# Minibinder variants against a YCII-related domain-containing protein

The target was a YCII-related domain-containing protein from the Patescibacteria group, possibly one domain of it: MKFLVTYQMPHTGMDSWMQLPEEERKSQEAKMQSEWNAWMEQHKSAIVETAGVGKPKRITAAGVEDSRNDIMMYSFVEADSLEAAAEMFKDHPHFGIPEGWIEVMFVNKEIN

The starting design was a 78-residue minibinder: SKEEERRRKMKEFLREEVDKRSKKKGEPPEAAYPAAFIALMPIAYDEFMGPGGKLYDSKEELFDDFYDILEEVVFNDN

Predicted complex (target, then binder):
């Protein structure tokens, strides 16, 4: 079964990051990079793809405008159930981002 | 326009900073992006809202540009 995973970060968390001392920022950067690499290696057989996403456009009947949401990255992963997919992310390094969260949702197959 | 010029300056700044950090070969952008986000947000704030020249009228405008442009720079998107 395939699942869409979104890595989310609210703008409200940015103030906390701005207040981190330089030594702590360097430590958190190294930790984030190392833990993401380790997590991806641990789960590499289940990860289909991972990518960043940019600032969205919003389209309505009124037209097109610049927009925003809280999504910074996505993955497609394979797992045996929604519960199994969610469990993969229990201790994910993304939670090192203040107020960050992850959402996992089932992706229906296209018709052949 | 003023908005186009400040985005250009932000992108130029972030590209330089990311290039300094990306000199490690084989570093995947999926790990580099969240790490760079943590490291660079306060530095960008000081650069573009600090005493040397305030190009943004608010933290929210700066954070919107930083958020968007950092992703572009790290992933080398089209």
């Amino acid at each position: 079964m395939k699942f869409l995973v979104t890595y989310q970060m609210p703008h409200t968390g940015m103030d906390s990051w701005m207040q981190l001392p330089e030594e702590e920022r360097k430590s958190q950067e190294a930790k984030m990079q190392s833990e993401w690499n380790a997590w991806m290696e641990q789960h590499k057989s289940a990860i289909v793809e991972t990518a960043g996403v940019g600032k969205p456009k919003r389209i309505t009947a009124a037209g097109v405008e610049d927009s925003r949401n809280d999504i910074m990255m996505y993955s497609f992963v394979e797992a045996d159930s929604l519960e199994a997919a969610a469990e993969m992310f229990k201790d994910h390094p993304h939670f090192g981002i203040p107020e960050g969260w992850i959402e996992v949702m089932f992706v229906n197959k296209e018709i052949n | 326009s003023k908005e186009e010029e400040r985005r250009r300056k932000m992108k130029e700044f972030l590209r330089e900073e990311v290039d300094k950090r990306s000199k490690k070969k084989g570093e995947p952008p999926e790990a580099a992006y969240p790490a760079a986000f943590i490291a660079l947000m306060p530095i960008a704030y000081d650069e573009f809202m600090g005493p040397g020249g305030k190009l943004y009228d608010s933290k929210e405008e700066l954070f919107d540009d930083f958020y968007d442009i950092l992703e572009e720079v790290v992933f080398n998107d089209n």

The site was rich in methionine, with charged residues around it. Binder helix 2 lay against target M9, M14, W17, M18, M32, W36, M72 and M73. Helix 3 reached target A51, G52 and V53 and formed salt bridges with target D15 and R68. All structures and binding outcomes described here were computed rather than measured.

Each trial was compared with the reference, the best design up to that point. Residues belong to the binder unless marked as the target's.

## Trial 1: A35→M/I38→K

A35→M/I38→K ranked worse than the starting design. A35 had rested against target E29, M32 and Q33, and I38 against target W17, Q28 and M32. The variant could not be placed reliably, so its contacts were unknown. A charge in a hydrophobic patch and crowding at position 35 were both plausible causes.

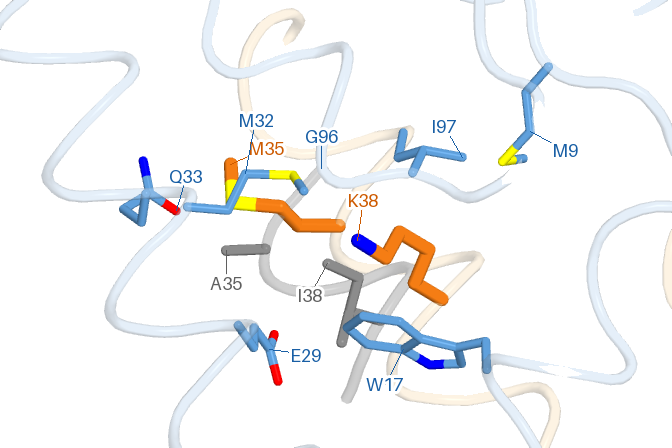
I38→K and A35→M near target W17, E29, M32 and Q33, with old side chains gray, new ones orange and target residues blue. The close-ups each come from a single predicted structure, whose polar contacts are dashed; the text goes by what most predictions agree on, which may be fewer bonds.

## Trial 2: F37→I/P42→D

The predicted effect of F37→I/P42→D was negative. F37 had contacted target M9, M14 and W17, while P42 had met target M18 and R25. Again no dependable binding mode emerged, and the cost could not be assigned to either mutation.

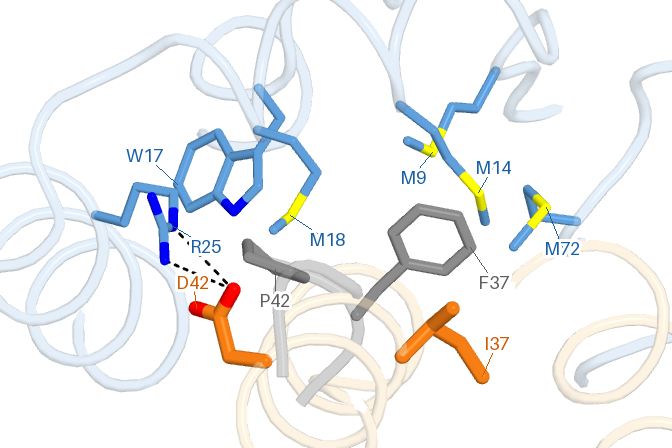
P42→D and F37→I with target M9, M14, W17, M18 and R25.

## Trial 3: Y45→A/E71→N

Y45→A/E71→N ranked better and became the reference. A45 still touched target M18, suggesting that the ring was dispensable. N71 stayed against target G52 and V53 and added a hydrogen bond to the V53 backbone; unlike a carboxylate, an amide can donate as well as accept such bonds. M41 also gained contact with target M18. Neither mutation was tested alone.

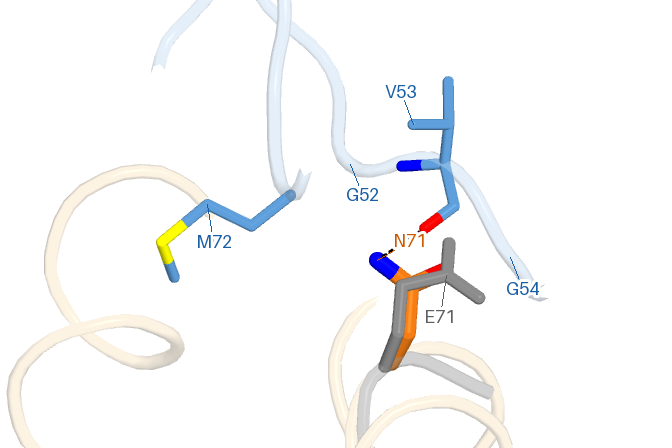
E71→N beside target G52, V53, G54 and M72.

## Trial 4: E27→S/F37→V

E27→S/F37→V ranked about level with the reference and was not kept. S27 preserved the hydrogen bond to target Q33 and added one to target N37. V37 still reached target M9 and W17, so a smaller hydrophobic residue appeared tolerable in this pairing.

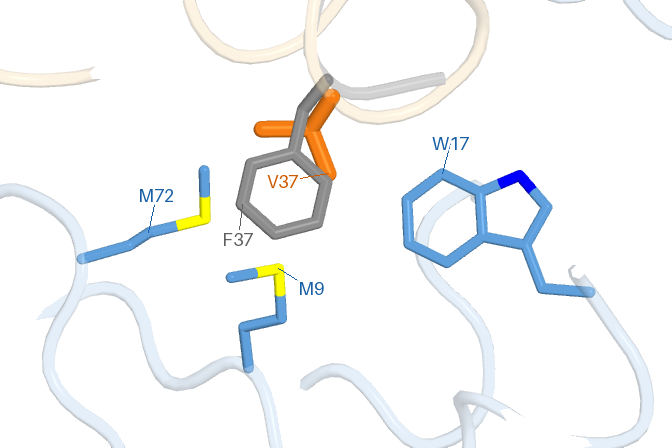
F37→V with target M9, W17 and M72.

## Trial 5: E30→S/P34→A

The predicted effect of E30→S/P34→A was neutral, leaving the reference in place. S30 only grazed target M40, T50 and M73, against which glutamate had packed. A34 retained target M32 and W36 but lost M73. The forfeited contacts apparently mattered little here.

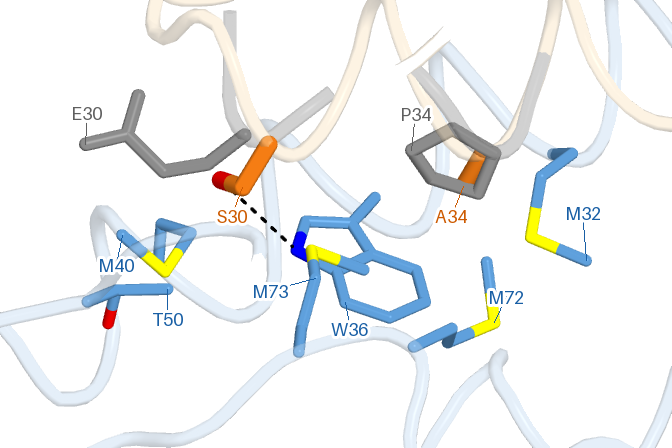
P34→A and E30→S with target M32, W36, M40, T50 and M73.

## Trial 6: I38→L/I43→L

With I38→L/I43→L, the design ranked worse. L38 kept target W17 and M32, exchanged target Q28 for I97, and made a backbone hydrogen bond to target W17. Position 43 went from brushing target R25 to having no lasting contact. Packing lost elsewhere, by E30 against target M40 and T50 and by A35 against target M32, may have contributed.

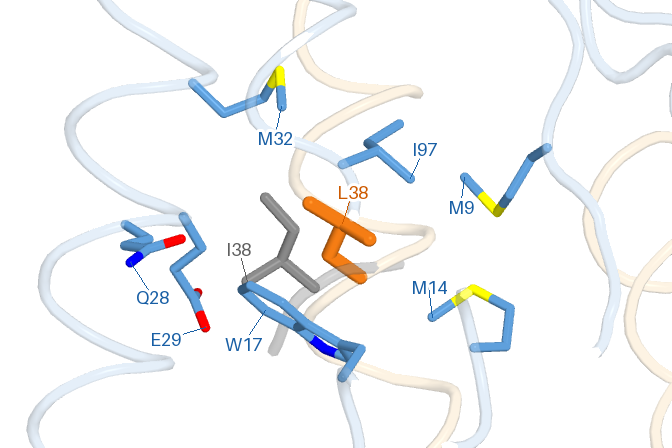
I38→L among target W17, Q28, M32 and I97.

## Trial 7: I38→V/F63→L

I38→V/F63→L had a negative predicted effect. V38 held only target M32, giving up target W17 and Q28. L63 retained target M9 and H11 but no longer reached M14. Both side chains had shrunk, probably leaving the hydrophobic surface less well covered.

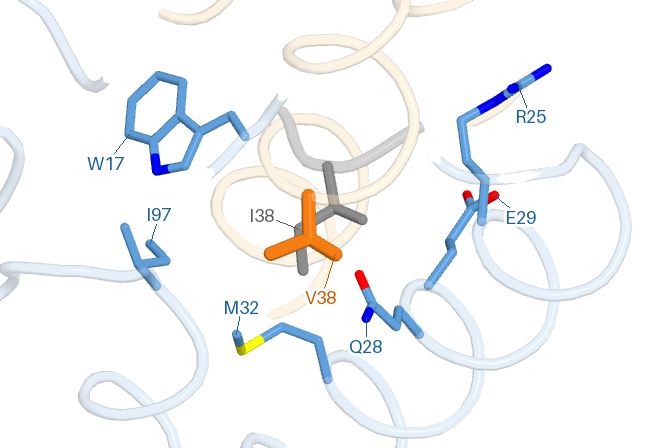
I38→V with target W17, Q28 and M32.

## Trial 8: A45→W/F75→Y

The A45→W/F75→Y variant ranked worse. Despite its size, tryptophan contacted only target M18, as alanine had. Y75 kept target G52 but lost A51, and M41 parted from target W17. Bulk at position 45 brought no evident gain, and the added hydroxyl may have fitted poorly against the target strand.

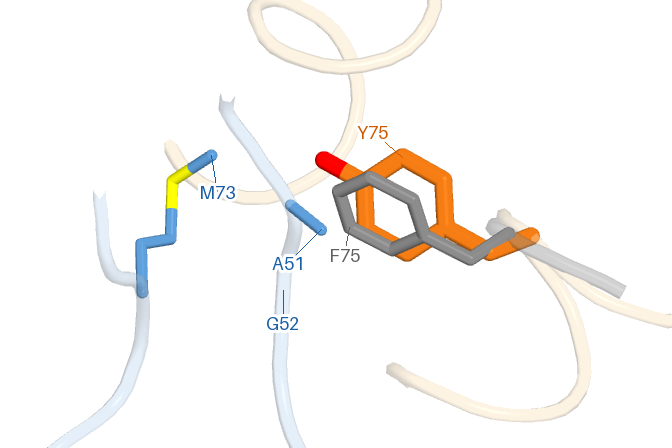
F75→Y beside target A51, G52 and M73.

## Trial 9: A32→L/F37→A

For A32→L/F37→A, the predicted effect was negative. Position 32 remained at the fringe of target Q33. A37 lost the ring's contacts with target M9 and W17 and merely skimmed target M72. A methyl group was probably too short for this patch, although the mutations were not separated.

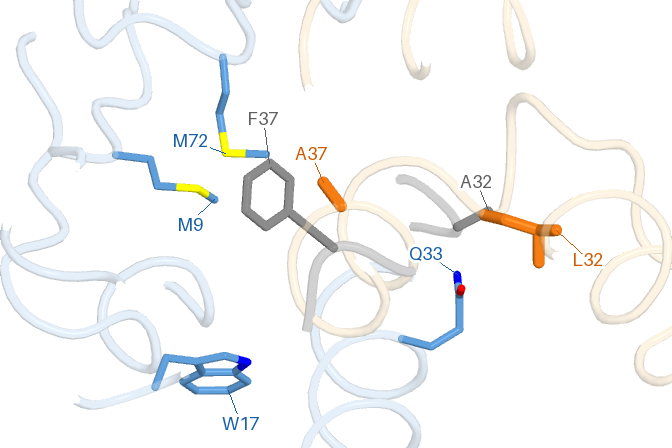
F37→A and A32→L with target M9, W17, Q33 and M72.

## Trial 10: I38→V/F75→R

I38→V/F75→R ranked worse. This time valine touched target W17 and I97 but lost Q28 and M32. R75 found no stable partner, leaving target A51 and G52 without the ring that had covered them. Reduced nonpolar packing at either position could have explained the result.

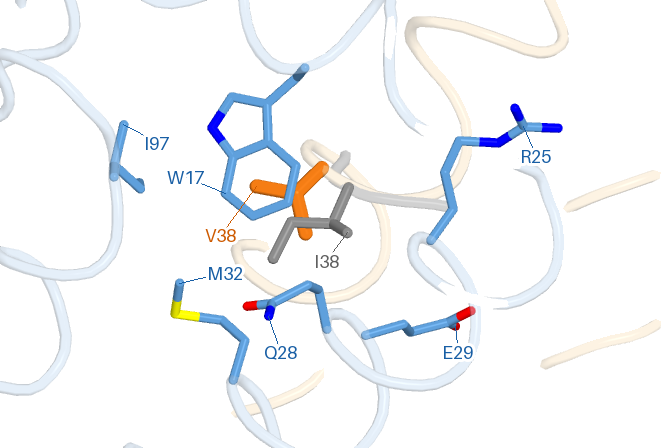
I38→V with target W17, Q28, M32 and I97.

## Trial 11: I38→L/Y67→K

The predicted effect of I38→L/Y67→K was positive, and both mutations were carried forward. L38 again contacted target W17, M32 and I97, with a backbone hydrogen bond to W17. Y67 had packed against target M9, G54, I71 and M72 and bonded to the target backbone at V53 and I71. K67 gave up that packing and bonded to the target backbone at N69 and I71.

Lysine's flexible chain and amino group are well suited to reaching loop carbonyls. Because I38→L had also appeared in trial 6, which ranked worse, the accompanying mutation evidently mattered; leucine's own contribution remained unresolved.

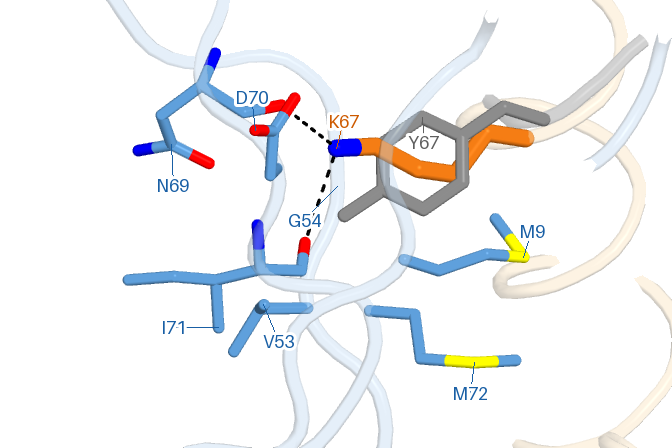
Y67→K with target M9, V53, N69, D70, I71 and M72.

## Trial 12: A31→Y/A39→V

A31→Y/A39→V ranked far worse than the new reference. A31 had lightly touched target Q33, W36, N37 and M40, whereas tyrosine grazed only Q33. V39 stayed against target E29. Nearby, E27 lost its hydrogen bonds to target Q33 and N37, and E30 left target M40, suggesting that added bulk displaced this end of helix 2.

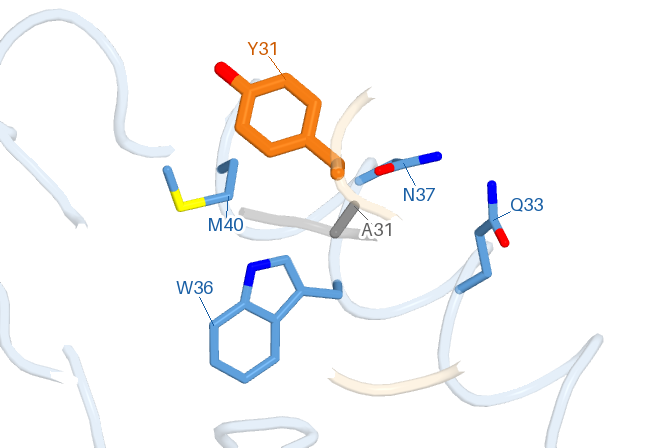
A31→Y near target Q33, W36, N37 and M40.

## Trial 13: F37→D/F75→D

F37→D/F75→D had a strongly negative predicted effect. F37 had packed against target M9, M14 and M72, and F75 against target A51 and G52. The variant yielded no trustworthy complex. Aspartate is short and costly to remove from water, which probably made it a poor substitute for these rings.

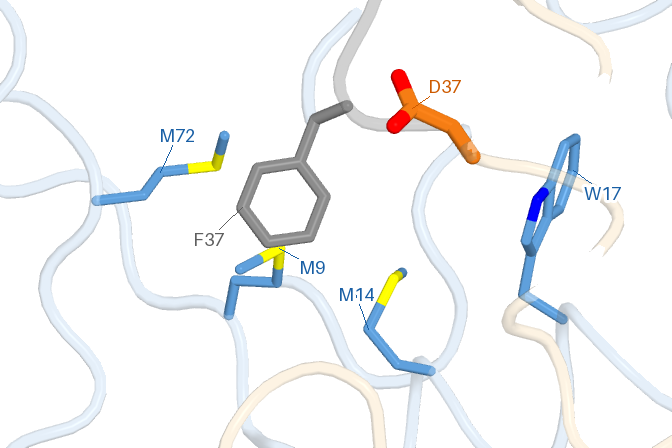
F37→D, overlaid on the earlier design's pose, with target M9, M14, W17 and M72.

## Trial 14: A32→Y/N71→Q

A32→Y/N71→Q left the ranking essentially unchanged and was not adopted. Y32, like alanine, scarcely met target Q33. Q71 kept target G52 and V53 and extended to G54, suggesting that either amide could be accommodated there.

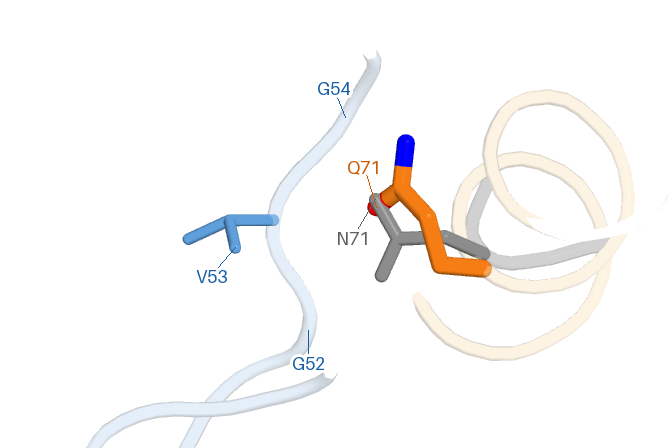
N71→Q beside target G52, V53 and G54.

## Trial 15: P42→N/E60→D

The P42→N/E60→D variant ranked worse. Proline had packed against target W17, M18 and R25; asparagine kept the latter two contacts and hydrogen-bonded to target W17 and R25. D60 bonded to target H11, which glutamate had only brushed. However, E27 lost its bond to target N37, and E30 its packing against target M40 and T50. The new polar contacts may not have repaid those losses.

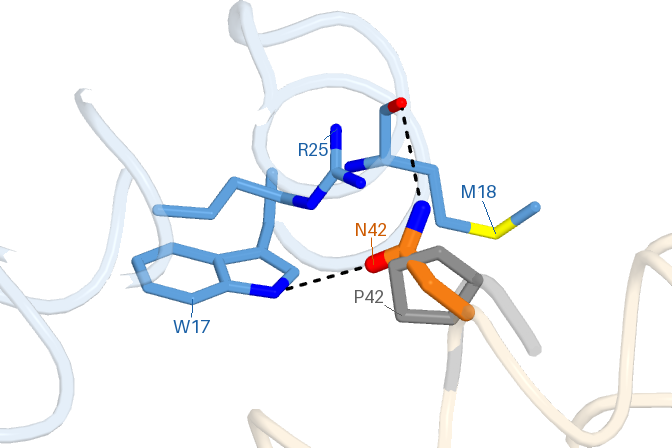
P42→N with target W17, M18 and R25.

## Trial 16: A32→Q/D64→Y

A32→Q/D64→Y ranked better and replaced the reference. D64 had contacted target K55 and formed a salt bridge with target R68. Y64 instead packed against target H11 and R68 and hydrogen-bonded to target D70, a setting suited to a flat ring with a polar tip. Q32 remained marginal to target Q33, so the contacts pointed toward position 64, although no variant isolated it.

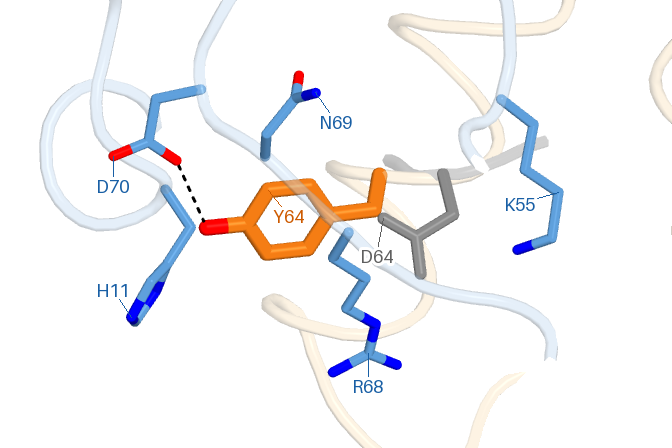
D64→Y among target H11, K55, R68 and D70.

## Trial 17: F37→Y/L38→V

The predicted effect of F37→Y/L38→V was strongly negative. Y37 retained target M9 and M72. V38 kept only target M32, losing target W17, Q28 and I97 along with the backbone hydrogen bond. Every trial containing V38 had ranked worse, consistent with underfilling, though a cost from the tyrosine hydroxyl could not be excluded.

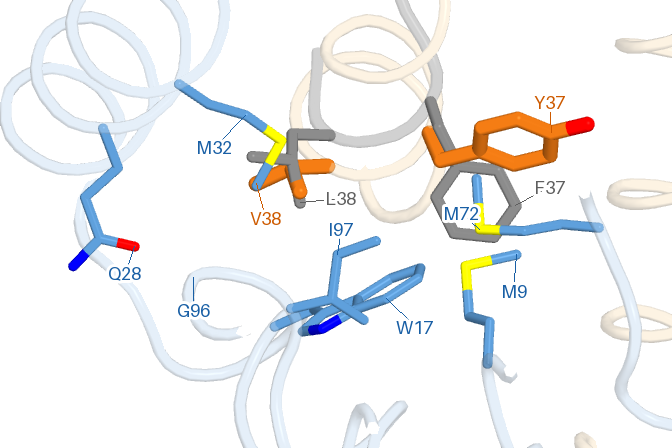
L38→V and F37→Y with target M9, W17, Q28, M32, M72 and I97.

## Trial 18: A35→I/F63→N

With A35→I/F63→N, the design ranked far worse. I35 added target E29 and W36 to its contacts with target M32 and Q33, but E27, P28 and A31 all lost interactions, possibly through crowding. F63 had covered target M9, P10, H11 and M14; asparagine packed only against M14. Its hydrogen bonds to target D15 and the target H11 backbone may have been a poor exchange for that coverage.

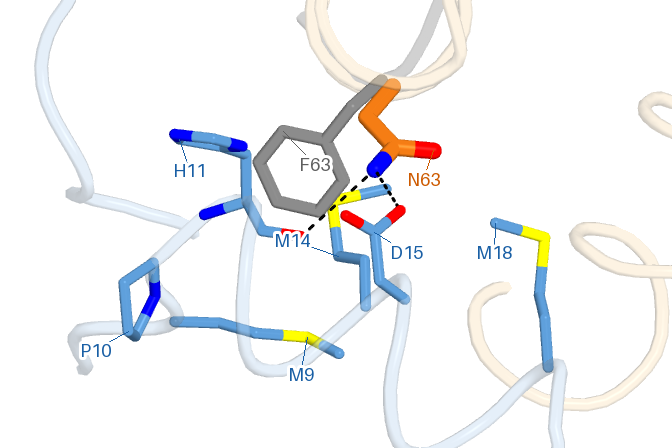
F63→N with target M9, P10, H11, M14 and D15.

## Trial 19: R7→V/K59→D

R7→V/K59→D ranked far worse. V7 removed a positive charge from the vicinity of target K55 and made no persistent contact. D59 still touched target M14, but the salt bridge with target D15 gave way to neighbouring negative charges. That repulsion was the likelier cause, though it was not tested separately.

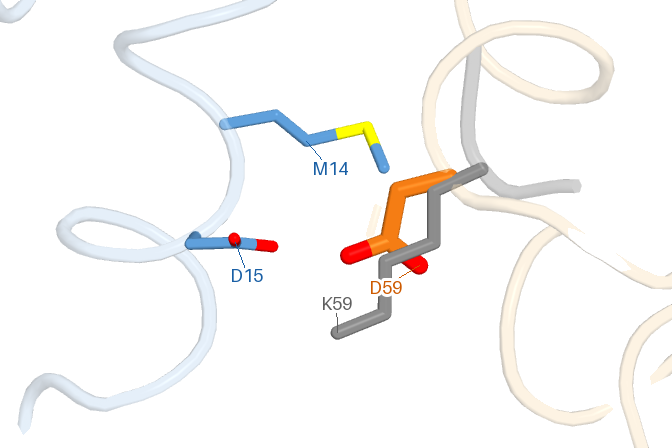
K59→D beside target M14 and D15.

## Final design

The best design overall came from trial 16 and carried A32→Q/I38→L/Y45→A/D64→Y/Y67→K/E71→N. It ranked far better than the start, and its interface was predicted with confidence.

Its sequence was: SKEEERRRKMKEFLREEVDKRSKKKGEPPEAQYPAAFLALMPIAADEFMGPGGKLYDSKEELFYDFKDILNEVVFNDN

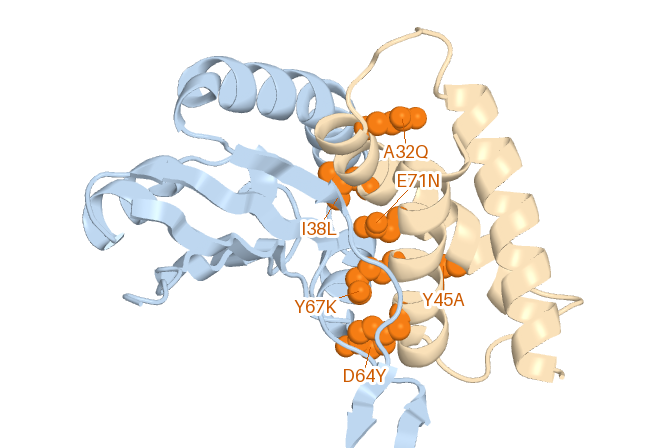
The final complex, with the target pale blue, the binder pale orange and side chains that differ from the start as orange spheres.

## What the predictions favored

On helix 2, the predictions favored nonpolar side chains fitted to the target's methionines and W17. F37 met target M9 and M72, L38 lay among target W17, M32 and I97, and P34, M41 and P42 extended the packing. Valine was tolerated at position 37 in one pairing. Alanine was preferred at positions 31, 35, 39 and 45, while position 32 hardly engaged the target.

On helix 3, they favored aromatic packing combined with polar contacts. F63 covered target M9, P10, H11 and M14; F75 covered target A51, G52 and M73; and Y64 met target H11, R68 and D70. K67 and the amide of N71 bonded to the target backbone, and K59 paired with target D15.

Because mutations came in pairs, these preferences remained inferences. The predictions argued against charge at positions 37, 38, 42 or 75, alanine at 37, valine at 38, smaller residues at 63, bulk at 31 or 35, and an acid facing target D15. Extra hydrogen bonds did not reliably make up for lost hydrophobic packing.